The target is the bacterial large ribosomal subunit protein uL13.

Target sequence: MNTKTTFEGIESSERNWHLVDASGLPIGRLASEIAQILRGKHKPQYAPHLDVGDHVVVINASKISITSKKSEQKMYHSHSGFPGGIKSESFNSLRQRKPEKIIERAVWGMLPKNRLGRSILKKLHIYADSNHPHQSQDPKELSFNIKKVEENG

Starting binder sequence: DVEEEIFAVYYKLLEAGNADLKEDAMEQVLKIVRNAVAELPEGDYEKMDELYVFVVMMLIHIEEFAEEIEEANEHHHH

Predicted structure:
């Protein structure tokens, strides 16, 4: 008799909590690594139809970096919903106003686009500064083999 | 060309003026970028970063555009 939910291939006590400091890490590389942990690809129980991944707490999202000088200098143009409106914004501007969303969307892009993927994404917890409310879960620092981006200034 | 494909998706959403198409637009943008990343040489981290920055900027702008459409439509109901 199976008493678990359809998506969960493990008990909640078998899910670890990880702490990731986003400071200086390039967004694409970081998001890819986070997505693998969230999906549980590091576990022998991994199966593409099951949610066996861990929780990931990301801090210092406001300090996420990019390696491309071209992208750092670029203005990204879009249209506002108002007539005749053209919206131009740099990565730095978006990072200042929605740093958590930047990482969330990058990771979202690497997960399945179905109910399973939405369940997986709920285990991602992103915070702009170093403060987070998950101390009782005792998240353990997780390091990736990713070169930090050298900051200007 | 990746940017042109993504702008074409954004332009279609703008022409439709229908916030309900937001998720479809976001998925199309992601598919374009995912295909481009898959064709990159292994270890081309600068170009990979460029693509992910661009996709993230566009995904968030699409989401905000859909919100602006909904707000404008609610305003016109007076």
């Amino acid at each position: 008799m199976n008493t678990k939910t359809t998506f969960e291939g493990i008990e909640s006590s078998e899910r670890n909590w990880h702490l990731v400091d986003a400071s200086g890490l390039p967004i694409g590389r970081l998001a890819s690594e986070i997505a693998q942990i969230l999906r549980g690809k590091h576990k022998p129980q991994y199966a593409p139809h099951l949610d066996v991944g861990d929780h990931v707490v990301v801090i210092n999202a406001s300090k996420i970096s990019i390696t491309s000088k071209k992208s750092e200098q670029k203005m990204y143009h879009s249209h506002s919903g108002f007539p005749g409106g053209i919206k131009s914004e740099s990565f730095n501007s978006l990072r200042q106003r929605k740093p958590e969303k930047i990482i969330e969307r990058a990771v979202w892009g690497m997960l399945p686009k179905n109910r399973l993927g939405r369940s997986i994404l709920k285990k991602l917890h992103i915070y702009a500064d170093s403060n987070h409310p998950h101390q009782s879960q005792d998240p353990k620092e997780l390091s990736f083999n990713i070169k930090k981006v050298e900051e200007n200034g | 060309d990746v940017e042109e494909e993504i702008f074409a998706v954004y332009y279609k959403l703008l022409e439709a003026g229908n916030a309900d198409l937001k998720e479809d637009a976001m998925e199309q943008v992601l598919k374009i970028v995912r295909n481009a990343v898959a064709e990159l040489p292994e270890g081309d981290y600068e170009k990979m970063d460029e693509l992910y920055v661009f996709v993230v900027m566009m995904l968030i702008h699409i989401e905000e555009f859909a919100e602006e459409i909904e707000e404008a439509n609610e305003h016109h109901h007076h």

All structures and effects described here are computed predictions, and none has been confirmed by experiment.

Trial 1 makes three mutations in the binder: L to R at position 14, D to H at position 49 and V to M at position 53. L14, in the first helix, rests against target H79. In the third helix, D49 hydrogen-bonds to target T67, and V53 sits among target I66, Y76 and F91. The combination is predicted to destabilize the complex greatly, so the start remains the running best. The variant has no reliable pose, and the loss cannot be assigned to any one mutation.

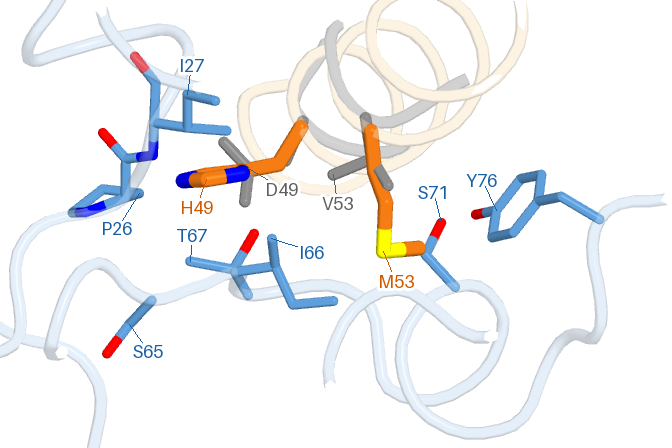
D to H at position 49 and V to M at position 53 are laid onto the earlier pose near target I66, T67 and Y76, with old side chains gray, new ones orange and target residues blue. Throughout, dashed lines are the polar contacts of just the one model drawn; the description keeps to bonds found in a majority of the models.

Trial 2 changes only D to K at position 49, replacing the hydrogen-bond partner of target T67. This too is predicted to be strongly destabilizing and is dropped. No dependable pose emerges, but a likely reason is that lysine, long and positive, cannot accept a hydrogen bond from the target loop as aspartate can.

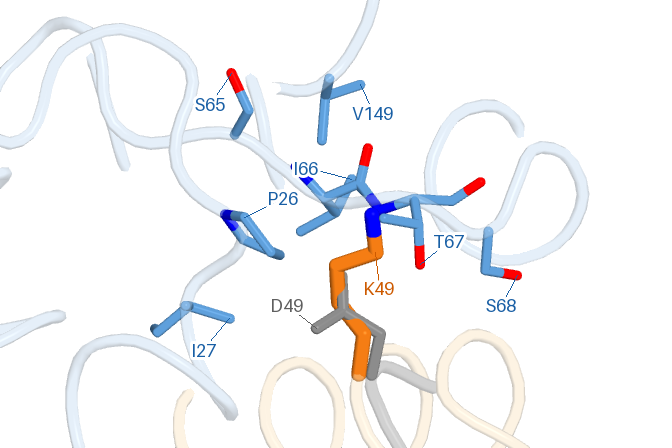
D to K at position 49 is laid onto the earlier pose beside target I27, I66 and T67.

Trial 3 changes E to W at position 64, where the third helix forms salt bridges with target K87, R97 and K98. A large destabilization is predicted, and glutamate stays. The variant cannot be placed with confidence, plausibly because a bulky neutral ring is a poor partner for this positive cluster.

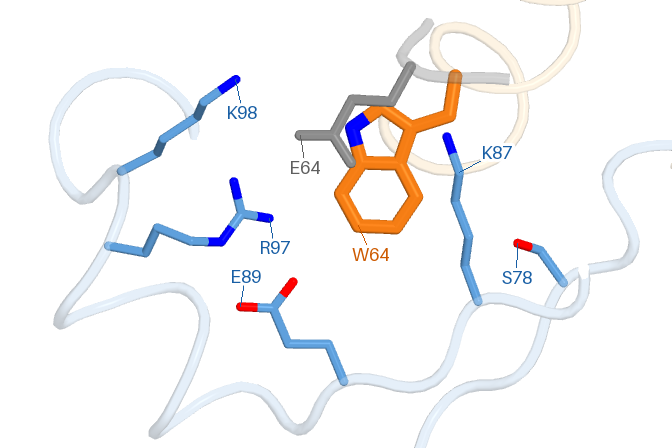
E to W at position 64 is shown with target K87, R97 and K98.

Trial 4 changes F to Y at position 7, a first-helix ring lying against target H77. The mutation is predicted to stabilize the complex and enters the running best. Tyrosine keeps the ring contact and adds a hydrogen bond to the H77 backbone, which probably explains the gain.

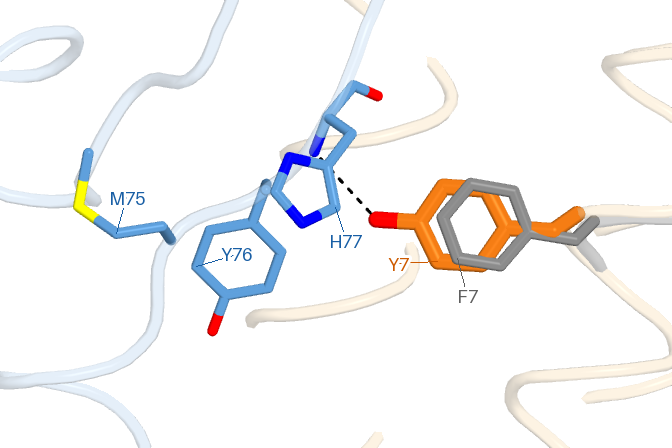
F to Y at position 7 appears beside target M75, Y76 and H77.

Trial 5 tests L to R at position 14 alone, at the contact with target H79. Predicted stability is about the same, so leucine stays. Arginine still touches H79 and adds a hydrogen bond without evident benefit. Its tolerance here suggests that the loss in trial 1 comes from the other mutations.

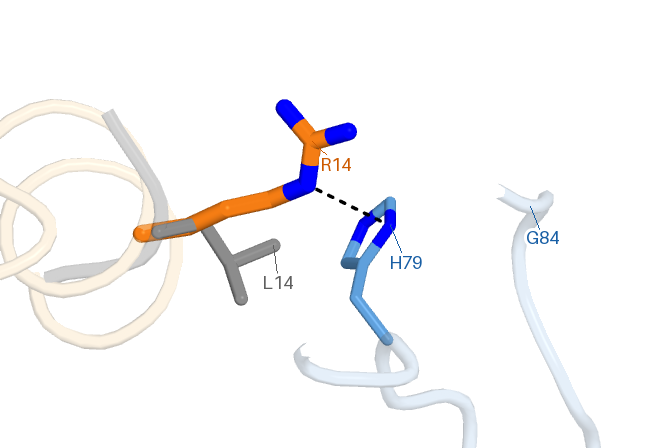
L to R at position 14 is shown with target H79 and G84.

Trial 6 changes H to L at position 61, where the third helix touches target Y76 and S78 and hydrogen-bonds to target E89. The mutation is predicted to destabilize the complex severely and is discarded. Leucine still reaches Y76 and S78, but the E89 bond disappears, and binder Y7, L14 and E68 also lose contacts. Filling this space seems insufficient without a polar partner for E89.

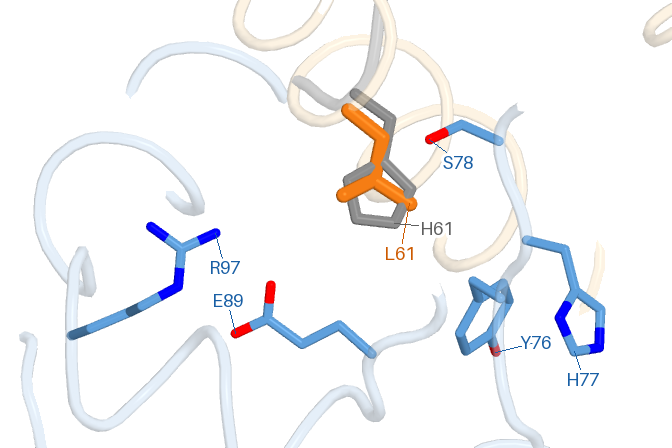
H to L at position 61 is drawn with target Y76, S78 and E89.

Trial 7 changes L to D at position 30, in the second helix against target G109. The predicted effect is neutral, and the running best stands. Aspartate touches target W108 and forms a salt bridge with target K113, a gain perhaps offset by the cost of stripping water from the charges.

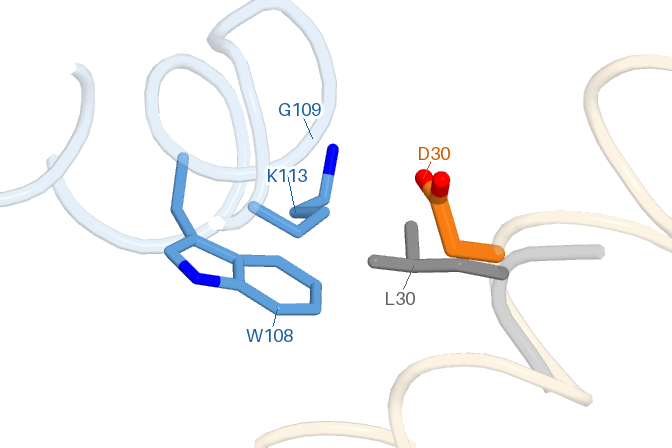
L to D at position 30 appears with target W108, G109 and K113.

Trial 8 changes L to S at position 30, again at the contact with target G109. This is predicted to stabilize the complex and is carried forward. Serine hydrogen-bonds to the G109 backbone, suggesting that a small hydroxyl suits the main chain left accessible by glycine. Elsewhere, binder M48 and M57 gain contacts while Y7 and H61 lose some, so the benefit may not be purely local.

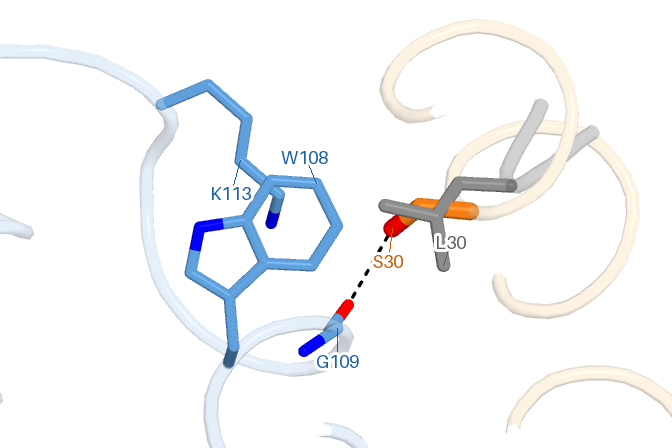
L to S at position 30 appears with target W108, G109 and K113.

Trial 9 changes L to Q at position 14, next to target H79. Predicted stability hardly moves, and leucine is retained. Glutamine makes the same contact, which apparently does not require a hydrophobic side chain.

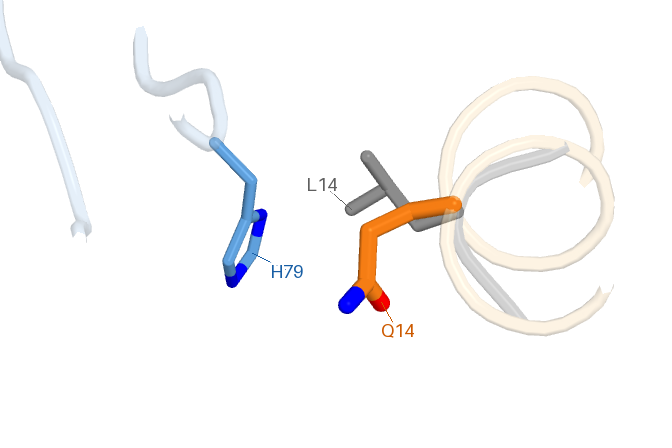
L to Q at position 14 is shown beside target H79.

Trial 10 changes E to N at position 68, a third-helix residue that touches target S80, hydrogen-bonds to the G81 backbone and pairs with K87. No appreciable change is predicted, so glutamate remains. Asparagine bonds to the target S80 backbone instead, and the salt bridge appears dispensable.

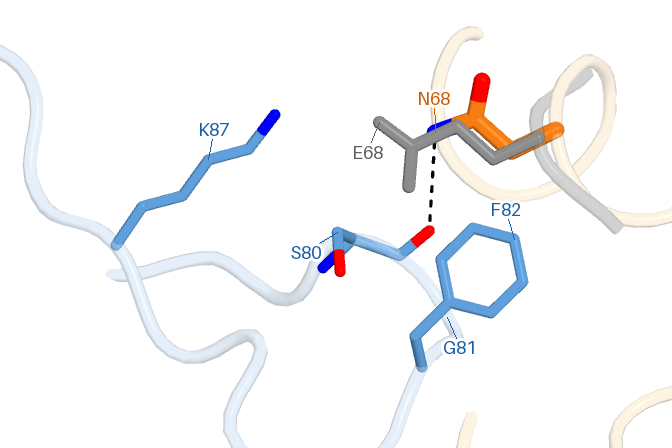
E to N at position 68 is drawn with target S80, G81 and K87.

Trial 11 changes L to E at position 14, where leucine leans on target H79. The complex is predicted to be about as stable as before, and the mutation is left out. Glutamate keeps the contact and adds a hydrogen bond to H79. Since arginine behaves similarly, charge seems to matter little here.

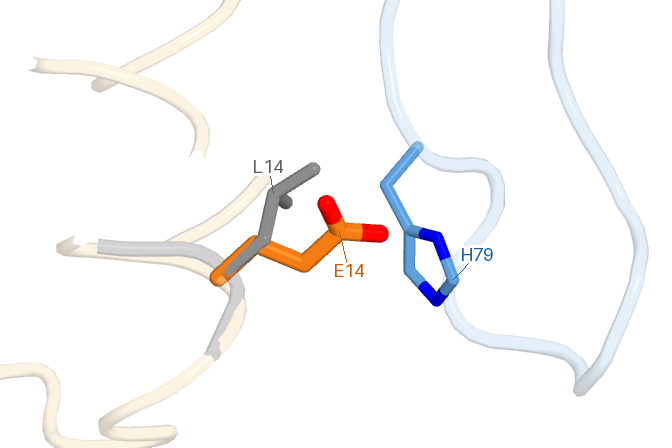
L to E at position 14 is shown beside target H79.

Trial 12 changes V to M at position 55, a third-helix site with no consistent target contact. Stabilization is predicted, and methionine joins the running best. It reaches target A106 and G109, probably covering helix surface that valine is too short to meet. The gain comes even though binder S30 loses its hydrogen bond to G109.

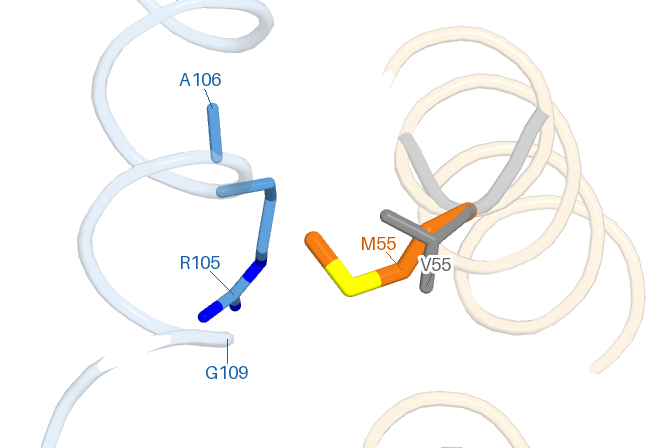
V to M at position 55 appears with target R105, A106 and G109.

Trial 13 combines I to G at position 6, R to M at position 34 and Y to I at position 52. I6, in the first helix, has no lasting target contact. R34, in the second, bonds to the target G109 backbone but lies near the positive target K113. Y52, in the third, touches target G28 and M110. Together the mutations are predicted to stabilize the complex, and all three are kept. Binder G6 still makes no regular contact, M34 meets target M110, and I52 adds target A106 to the contacts tyrosine made. Relief of charge repulsion and a closer nonpolar fit are both plausible, but neither is tested separately.

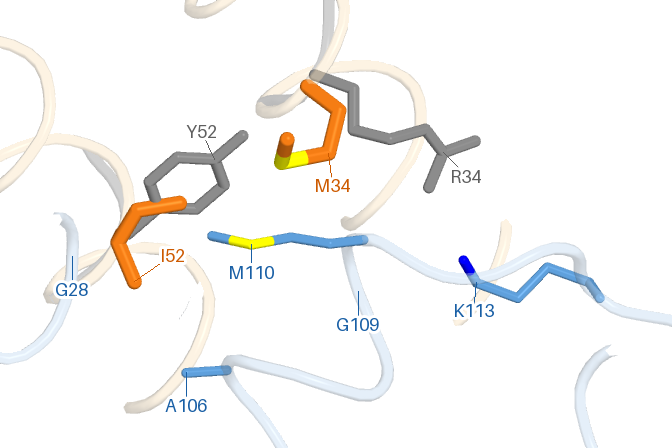
Y to I at position 52 and R to M at position 34 are shown with target G28, A106, M110 and K113.

Trial 14 combines F to Y at position 54, L to A at position 59 and E to Y at position 68, all in the third helix. F54 touches target Y76, L59 lies against target R105 and W108, and E68 contacts target S80 and G81. The set is predicted to destabilize the complex and is dropped. Binder Y54 keeps its contact, but A59 loses target R105, and Y68 only grazes target S80, F82 and P83, without a backbone hydrogen bond. Either loss could contribute, as could the new hydroxyl at position 54.

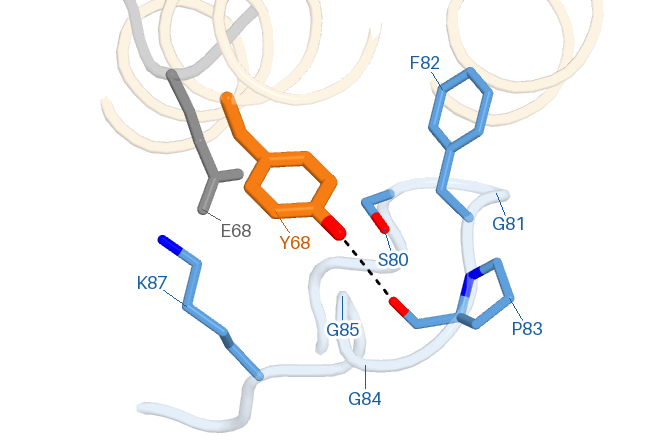
E to Y at position 68 is drawn with target S80, G81, F82 and P83.

Trial 15 changes I to Y at position 60, where the third helix nestles among target L94, K101, I102 and R105. Predicted stability is essentially unchanged, and isoleucine stays. Tyrosine keeps L94 and trades the rest for contact with target K98 and a hydrogen bond to target R97. Binder H61 loses its bond to target E89 and binder E64 its bridge to R97, while other contacts form. The gains and losses may balance, which also suggests that the E89 bond alone does not explain trial 6.

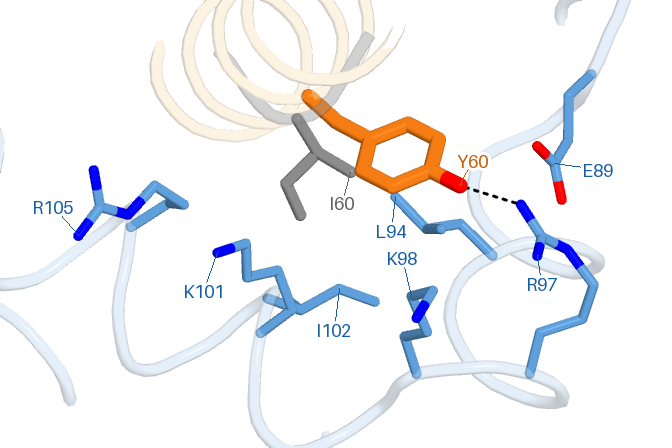
I to Y at position 60 appears among target L94, R97, K98, K101, I102 and R105.

Trial 16 changes E to R at position 68, which touches target S80 and bonds to the G81 backbone. The prediction is neutral, leaving the running best in place. Arginine touches S80 and, like asparagine, bonds to its backbone, so a polar link to this loop may matter more than charge.

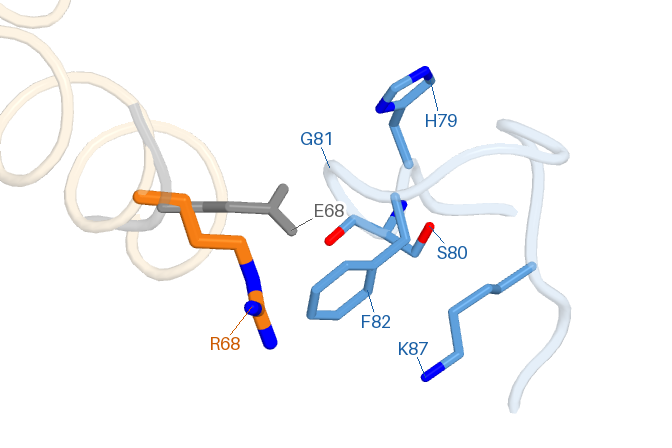
E to R at position 68 is shown with target S80, G81 and K87.

The best design overall comes from trial 13 and is predicted to form a far more stable complex than the start. It carries I to G at position 6, F to Y at position 7, L to S at position 30, R to M at position 34, Y to I at position 52 and V to M at position 55.

Final binder sequence: DVEEEGYAVYYKLLEAGNADLKEDAMEQVSKIVMNAVAELPEGDYEKMDELIVFMVMMLIHIEEFAEEIEEANEHHHH

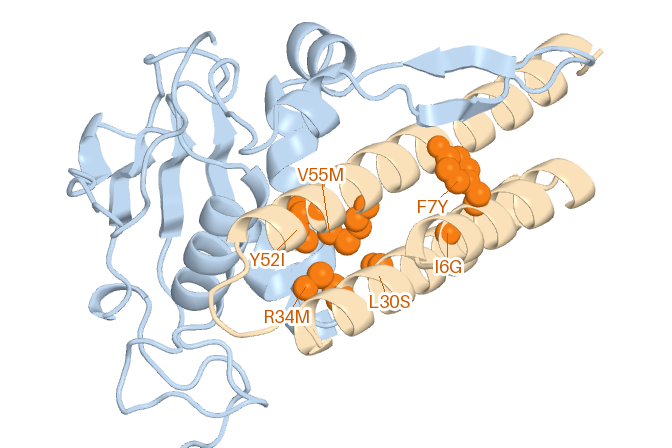
The whole final complex is shown with the target pale blue, the binder pale orange and the side chains that differ from the start as orange spheres.

The predictions favor a binder whose third helix carries the interface with a nonpolar face and polar anchors. Binder V53, F54 and M57 cover the area around target Y76 and F91, while I52, M55, V56, L59 and I60 follow the target helix from K101 to M110. Methionine's reach helps at position 55, and position 60 tolerates tyrosine. The anchors to preserve are aspartate at 49 for the target backbone at I27, G28 and T67, histidine at 61 beside target S78 and E89, and glutamate at 64 for target R97 and K98.

On the other helices, the predictions favor tyrosine at 7 against target H77 and a small, neutral, polar residue at 30. Methionine at 34 and isoleucine at 52 are supported only as a group with glycine at 6. Position 14 accepts nonpolar, polar or charged side chains, and position 68 accepts polar ones of either charge or none. The clearest things to avoid are lysine at 49, leucine at 61 and tryptophan at 64, each predicted to destabilize the complex greatly on its own. Tyrosines at 54 and 68 combined with alanine at 59 are also disfavored.